# Reshaping a nanobody against ribosomal protein bS20

The target is bS20 from Bacillota, a protein of the small ribosomal subunit.

Target sequence: MANKKSAEKRVSVSMKKRLVNSAKKSSTRKQLRDARLAIENDSPDKKQLIMEAMKAVDKAASDGIIHRNKAARHKSKLSVHLK

Starting nanobody: QVQLQESGGGLVQAGGSLRLSCAASGSDFSINSAGWYRQAPGKQRELLASITSDGRTFYADSVKDRFTISRDNAKNTVYLQINSLKPEDTAVYYCNSLIDLRGGVYKNYWGQGTQVTVSS

Backbone model:
Amino acid sequence: MANKKSAEKRVSVSMKKRLVNSAKKSSTRKQLRDARLAIENDSPDKKQLIMEAMKAVDKAASDGIIHRNKAARHKSKLSVHLK
Amino acid sequence: QVQLQESGGGLVQAGGSLRLSCAASGSDFSINSAGWYRQAPGKQRELLASITSDGRTFYADSVKDRFTISRDNAKNTVYLQINSLKPEDTAVYYCNSLIDLRGGVYKNYWGQGTQVTVSS
């Protein structure tokens, strides 16, 4: 009886972690998309959106959601447009 | 063609509040992202707040505790609630929106501005 309750708790915790990681990936992609559109259209908030996207990829890499090399490539592409 | 129109400005005493609106009109468009800006005489236009298509918000440090941006997609309108107003907030307030014109075409539009004057 006690072992069944412990197994059910561990499964629920694992599923919640997968949902959180998927949401973090989706949020990161949306922030990258917003920055790309701002760059392409020379939007007046372009620099703010670029900085938020760079922060998002750093956080995603720190959380293990994306690889550090992927984060570095994203940041490199974005930083060209901060000048 | 799309047009943006700001409204809700006016004269208010220090400590007061206003709600600014930026209404978009036209055919076959949607608001992708939007922002509020202000420009006082002799100064450069500055970004105050922005909101993304999925509702994420950003604020300049100078206003983050007093200003709130929001949007109503059904009305094609973006709002800026401006509270605890100070004389230094006196400026013309502008909205800008990145409009999705469809077919992968996006364009930034500016409104004409609405005057906010804060008396001491």

The site centers on a short target loop, D42 to D45, and the helices on either side. Residues are numbered sequentially along each chain, without an antibody numbering scheme. Each design makes replacements in the incumbent, the best binder so far. All structures and outcomes here are computed, and none is measured.

## F58Y

The binder's F58, in CDR2, rests against the target's Q48 and E52. Adding a hydroxyl with F58Y is predicted to tighten the hold.

Y58 keeps Q48 and loses E52, so the contacts don't explain the gain. This design becomes the incumbent.

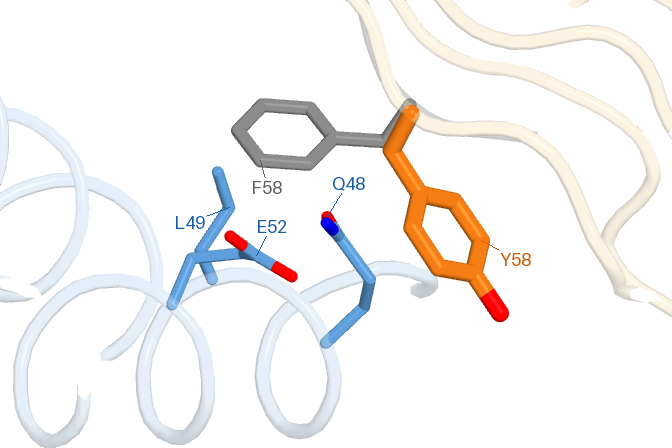
F58Y near target Q48, L49 and E52, with the old side chain gray, the new one orange and target residues blue. The close-ups each come from a single predicted structure, whose polar contacts are dashed; only those that persist from model to model count as bonds in the text.

## R56T, N96W and Y106L

Binder R56 touches target Q31 and forms a salt bridge with D34. In CDR3, N96 meets target P44, while Y106 hydrogen-bonds to target R33 and leans on L37. Against the incumbent, these replacements likely lose on binding by a wide margin.

W96 reaches target P44 and D45, but the salt bridge and the R33 bond vanish. Those losses may matter, though no single replacement can be blamed.

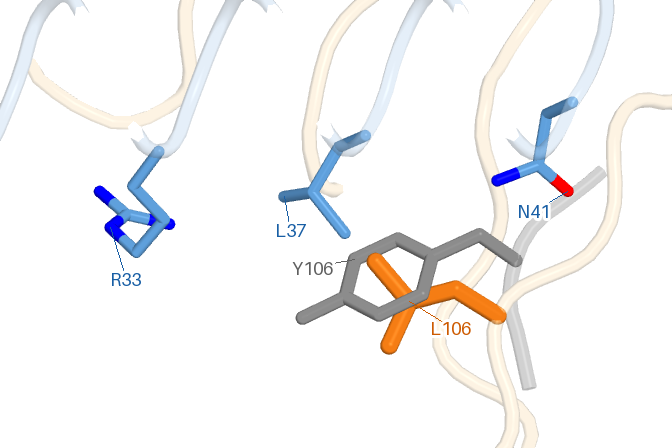
Y106L beside target R33, L37 and N41.

## D54S, K107Q and N108T

Binder D54 sits near the like-charged target D34, K107 grazes target N41, and N108 hydrogen-bonds to target S43 and the N41 backbone. With these replacements, the complex is expected to form much less readily.

The charge repulsion goes, but T108 loses target S43. The pose also shifts, breaking the binder's links to target R33 and D34, which plausibly outweighs the relief.

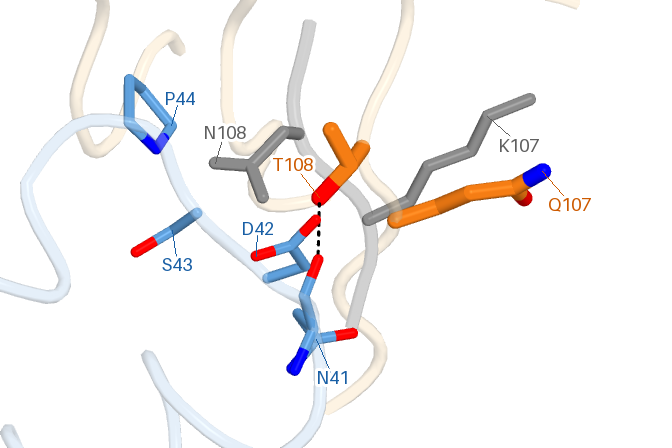
N108T and K107Q near target N41, D42, S43 and P44.

## S53R, Y58F and N96R

Binder S53 brushes target D34, Y58 lies against Q48, and N96 against P44. The predicted effect of replacing all three is a tighter hold.

The pose shifts. R96 forms a salt bridge with target D42, hydrogen-bonds to its backbone and still touches P44. F58 covers target K47, Q48 and M51, while R53 only skims D45. Binder S33, S50 and T52 gather around target D45. A positive charge should suit this acidic loop, but this design alone cannot assign the credit. It becomes the incumbent.

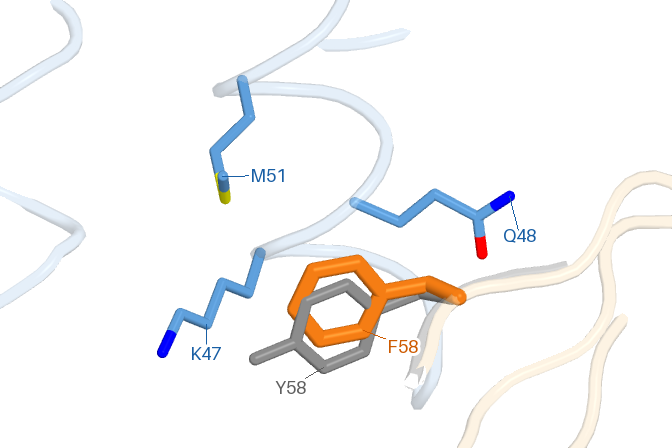
Y58F against target K47, Q48 and M51, with the old binder laid onto the new pose.

## T52V, F58S and S97T

Binder T52 sits against target D45 and Q48, F58 covers K47, Q48 and M51, and S97 grazes P44. This trio likely loses heavily to the incumbent on binding.

V52 adds target L49 and T97 changes little, but S58 retains only Q48. Losing the ring's broad nonpolar face is a plausible cause, though it is not isolated here.

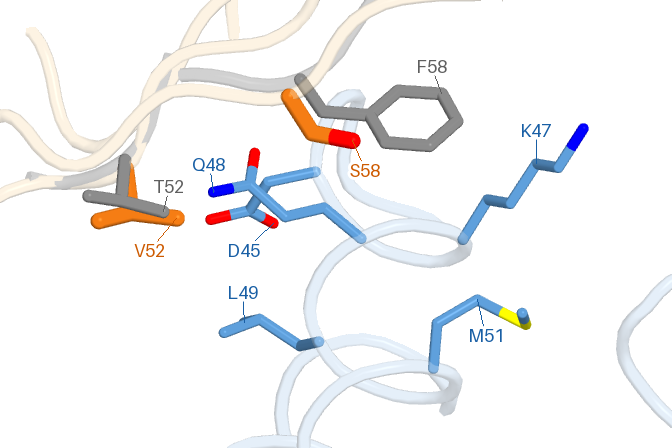
T52V and F58S near target D45, K47, Q48, L49 and M51.

## R96N

Binder R96 grips target D42 through both side chain and backbone, and touches P44. If it reverts to asparagine, the complex is predicted to form less readily.

N96 keeps P44 but loses D42, and a new hydrogen bond from binder S33 to target S43 does not compensate. This lone replacement shows that arginine contributes, probably through its charge and reach.

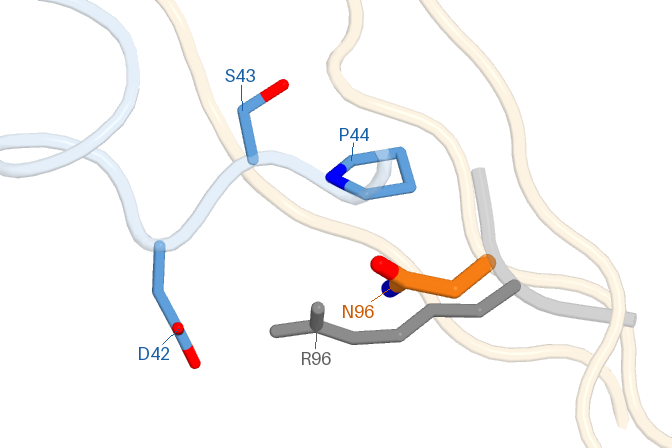
R96N beside target D42, S43 and P44.

## F29V, F58N and R96N

Binder F29, in CDR1, has no lasting target contact, whereas F58 covers the target's K47, Q48 and M51 and R96 holds its D42. The modelled hold after these replacements is far looser.

V29 stays uninvolved, N58 hardly reaches Q48, and N96 loses D42. Binder S50 and R56 also lose their hydrogen bonds to target Q48. The drop exceeds that of R96N alone, which points tentatively to the missing ring.

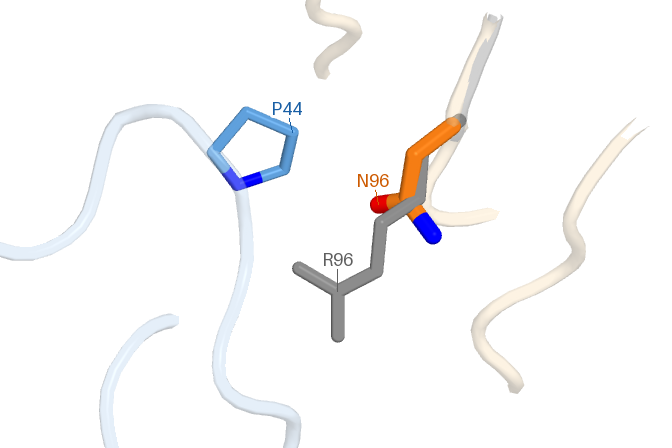
R96N near target P44, with the old binder laid onto the new pose.

## S50L, T52Q and R96K

Binder S50 touches target D45 and hydrogen-bonds to Q48, T52 touches both, and R96 pairs with target D42. Against the incumbent, this set likely loses badly on binding.

The prediction settles on no reliable arrangement, so new contacts cannot be read. Larger side chains at 50 and 52 may crowd a close-fitting surface.

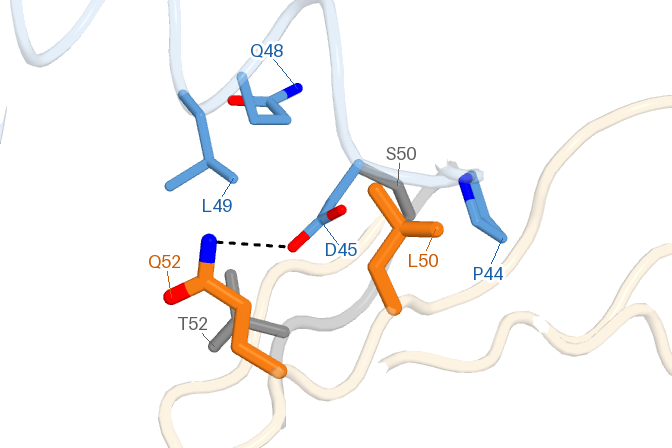
S50L and T52Q near target P44, D45, Q48 and L49.

## F58Y in the shifted pose

Binder F58 now lies across target K47, Q48 and M51. With tyrosine here, the complex is expected to form about as readily.

Y58 touches the same residues, suggesting that the ring does the work. The hydroxyl's earlier predicted advantage does not carry over to this setting, and the incumbent keeps F58.

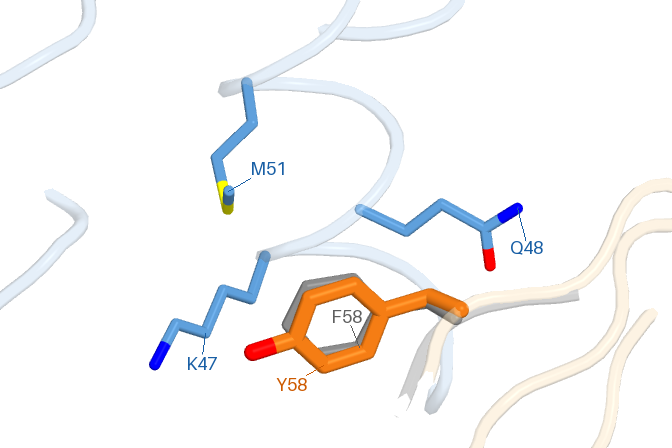
F58Y against target K47, Q48 and M51.

## T52Q

Binder T52 nestles against target D45 and Q48. Lengthening it to glutamine is predicted to loosen the hold greatly.

No dependable pose emerges. Glutamine may simply be too long for the space, and this replacement could by itself account for the result with S50L and R96K.

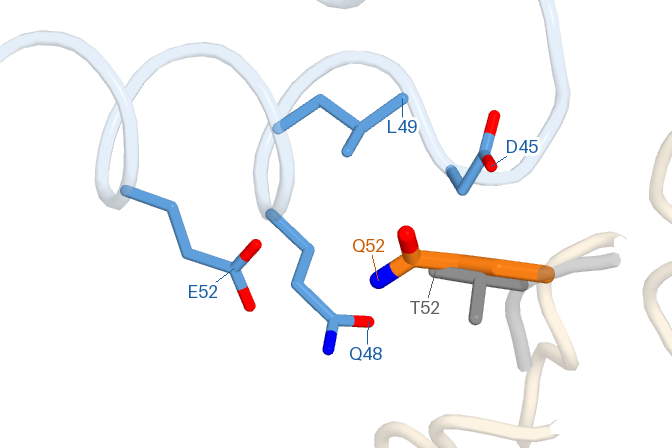
T52Q near target D45, Q48, L49 and E52.

## F58L

Leucine keeps a nonpolar side chain where binder F58 meets target K47, Q48 and M51. Against the incumbent, it likely loses on binding by a large margin.

L58 reaches only Q48. Hydrophobicity alone seems insufficient, and a broad, flat ring is probably needed to span this stretch of helix.

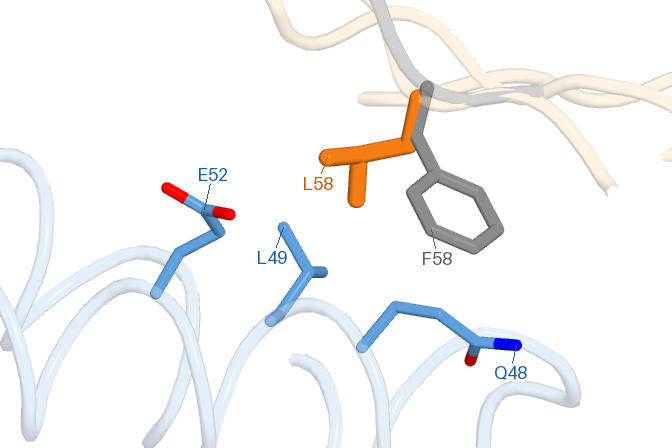
F58L near target Q48, L49 and E52, with the old binder laid onto the new pose.

## L98H

Binder L98, in CDR3, rests on target N41 and S43. If it becomes histidine, the complex is predicted to form about as readily.

H98 keeps both neighbors and adds P44. This fairly polar spot appears to accept either side chain, and the incumbent stays.

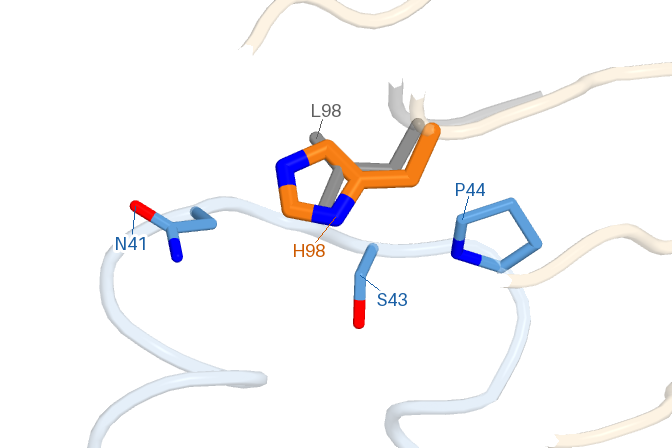
L98H beside target N41, S43 and P44.

## T52K

Lysine brings a positive charge to binder position 52, where threonine touches target D45 and Q48. The computed hold is much looser.

The binder finds no convincing placement. Pairing with D45 looks attractive on paper, but as with glutamine, length is the probable obstacle.

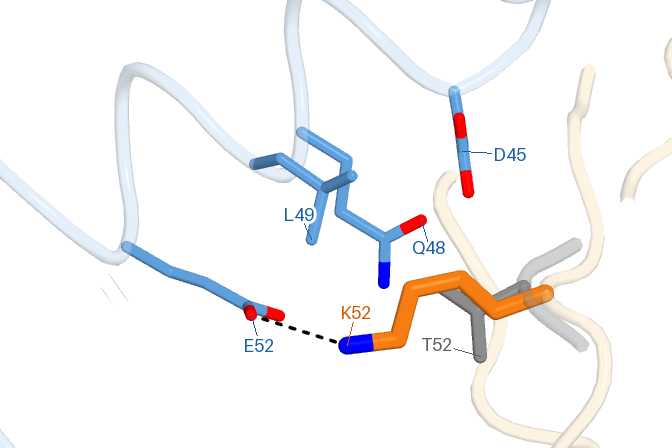
T52K near target D45, Q48, L49 and E52.

## T52S, R96K and Y106V

Binder T52 meets target D45 and Q48, R96 holds D42, and Y106 now only brushes N41. Together, these replacements likely tie with the incumbent on binding.

S52 contacts its neighbors more lightly, and V106 remains marginal. K96 reproduces arginine's salt bridge and backbone bond to target D42, suggesting that either long, positive side chain serves. The incumbent stays.

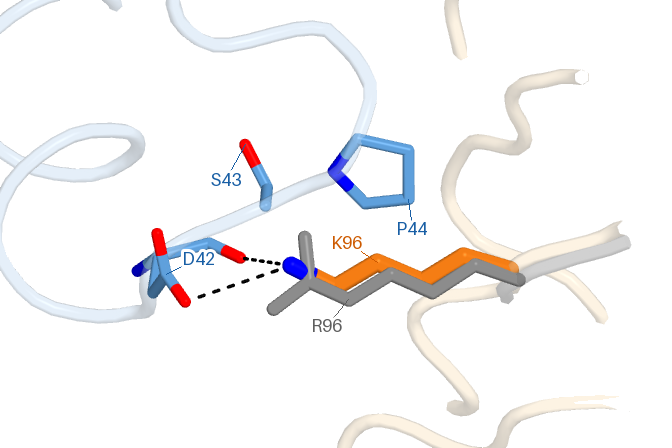
R96K beside target D42, S43 and P44.

## T52S, T57Y and Y106H

Binder T52 lies against target D45 and Q48, while T57 grazes Q48 and Y106 grazes N41. With these replacements, the complex is expected to form about as readily.

S52 and Y57 touch the target only faintly, and H106 settles against N41. Serine again seems to fit at 52, while 57 and 106 look peripheral. Nothing is carried forward.

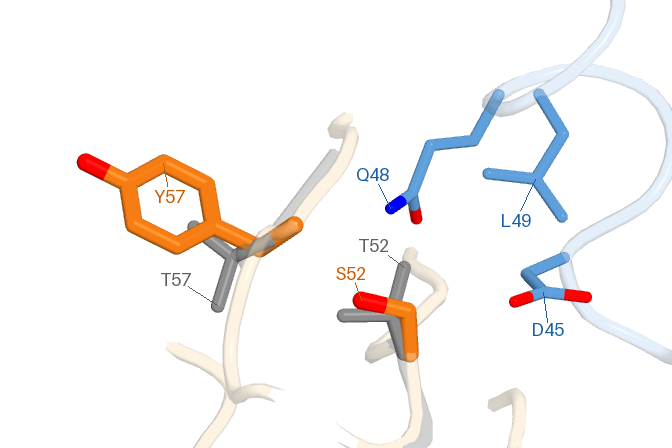
T52S and T57Y near target D45, Q48 and L49.

## S50E, T52V and R56K

Binder S50 and T52 both contact target D45 and Q48. Binder R56 forms a salt bridge with target E52 and bonds to Q48 through its own backbone. The predicted hold after these replacements is far looser.

The pose is too uncertain to read. Glutamate at 50 would put bulk and negative charge beside target D45, a reasonable suspect, but the other replacements may contribute.

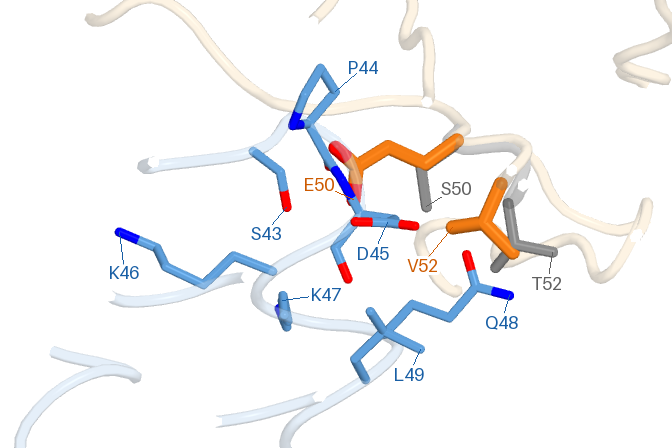
S50E and T52V near target P44, D45 and Q48, with the variant laid onto the earlier design's pose.

## What this target wants

The best design is the one made by S53R, Y58F and N96R. It differs from the start only by S53R and N96R, has a confidently modelled interface and is predicted to bind better.

Final nanobody: QVQLQESGGGLVQAGGSLRLSCAASGSDFSINSAGWYRQAPGKQRELLASITRDGRTFYADSVKDRFTISRDNAKNTVYLQINSLKPEDTAVYYCRSLIDLRGGVYKNYWGQGTQVTVSS

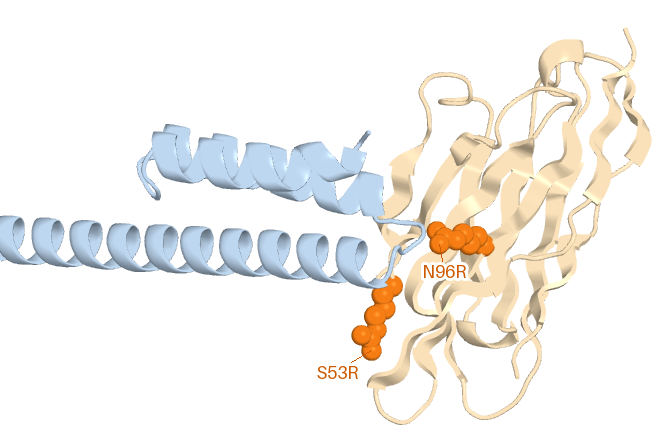
The final complex, with the target pale blue, the binder pale orange and side chains that differ from the start as orange spheres.

The predictions favor a long, positive side chain at binder position 96, arginine or apparently lysine, to engage target D42. At 58 they favor phenylalanine or tyrosine, lying across target K47, Q48 and M51. Between these anchors, they favor small polar residues against target D45 and Q48: serine at 50, and threonine or serine at 52.

Binder S33 on target D45, R56 on target Q48 and E52, and N108 on the target's N41 and D42 backbone complete the interface, though none is tested alone. Position 98 accepts leucine or histidine, 57 and 106 seem tolerant in the final pose, and the contribution of R53 is unresolved.

The predictions argue against removing the ring at 58, dropping the charge at 96 or placing a long side chain at 52. Less certainly, they also disfavor bulk or negative charge at 50.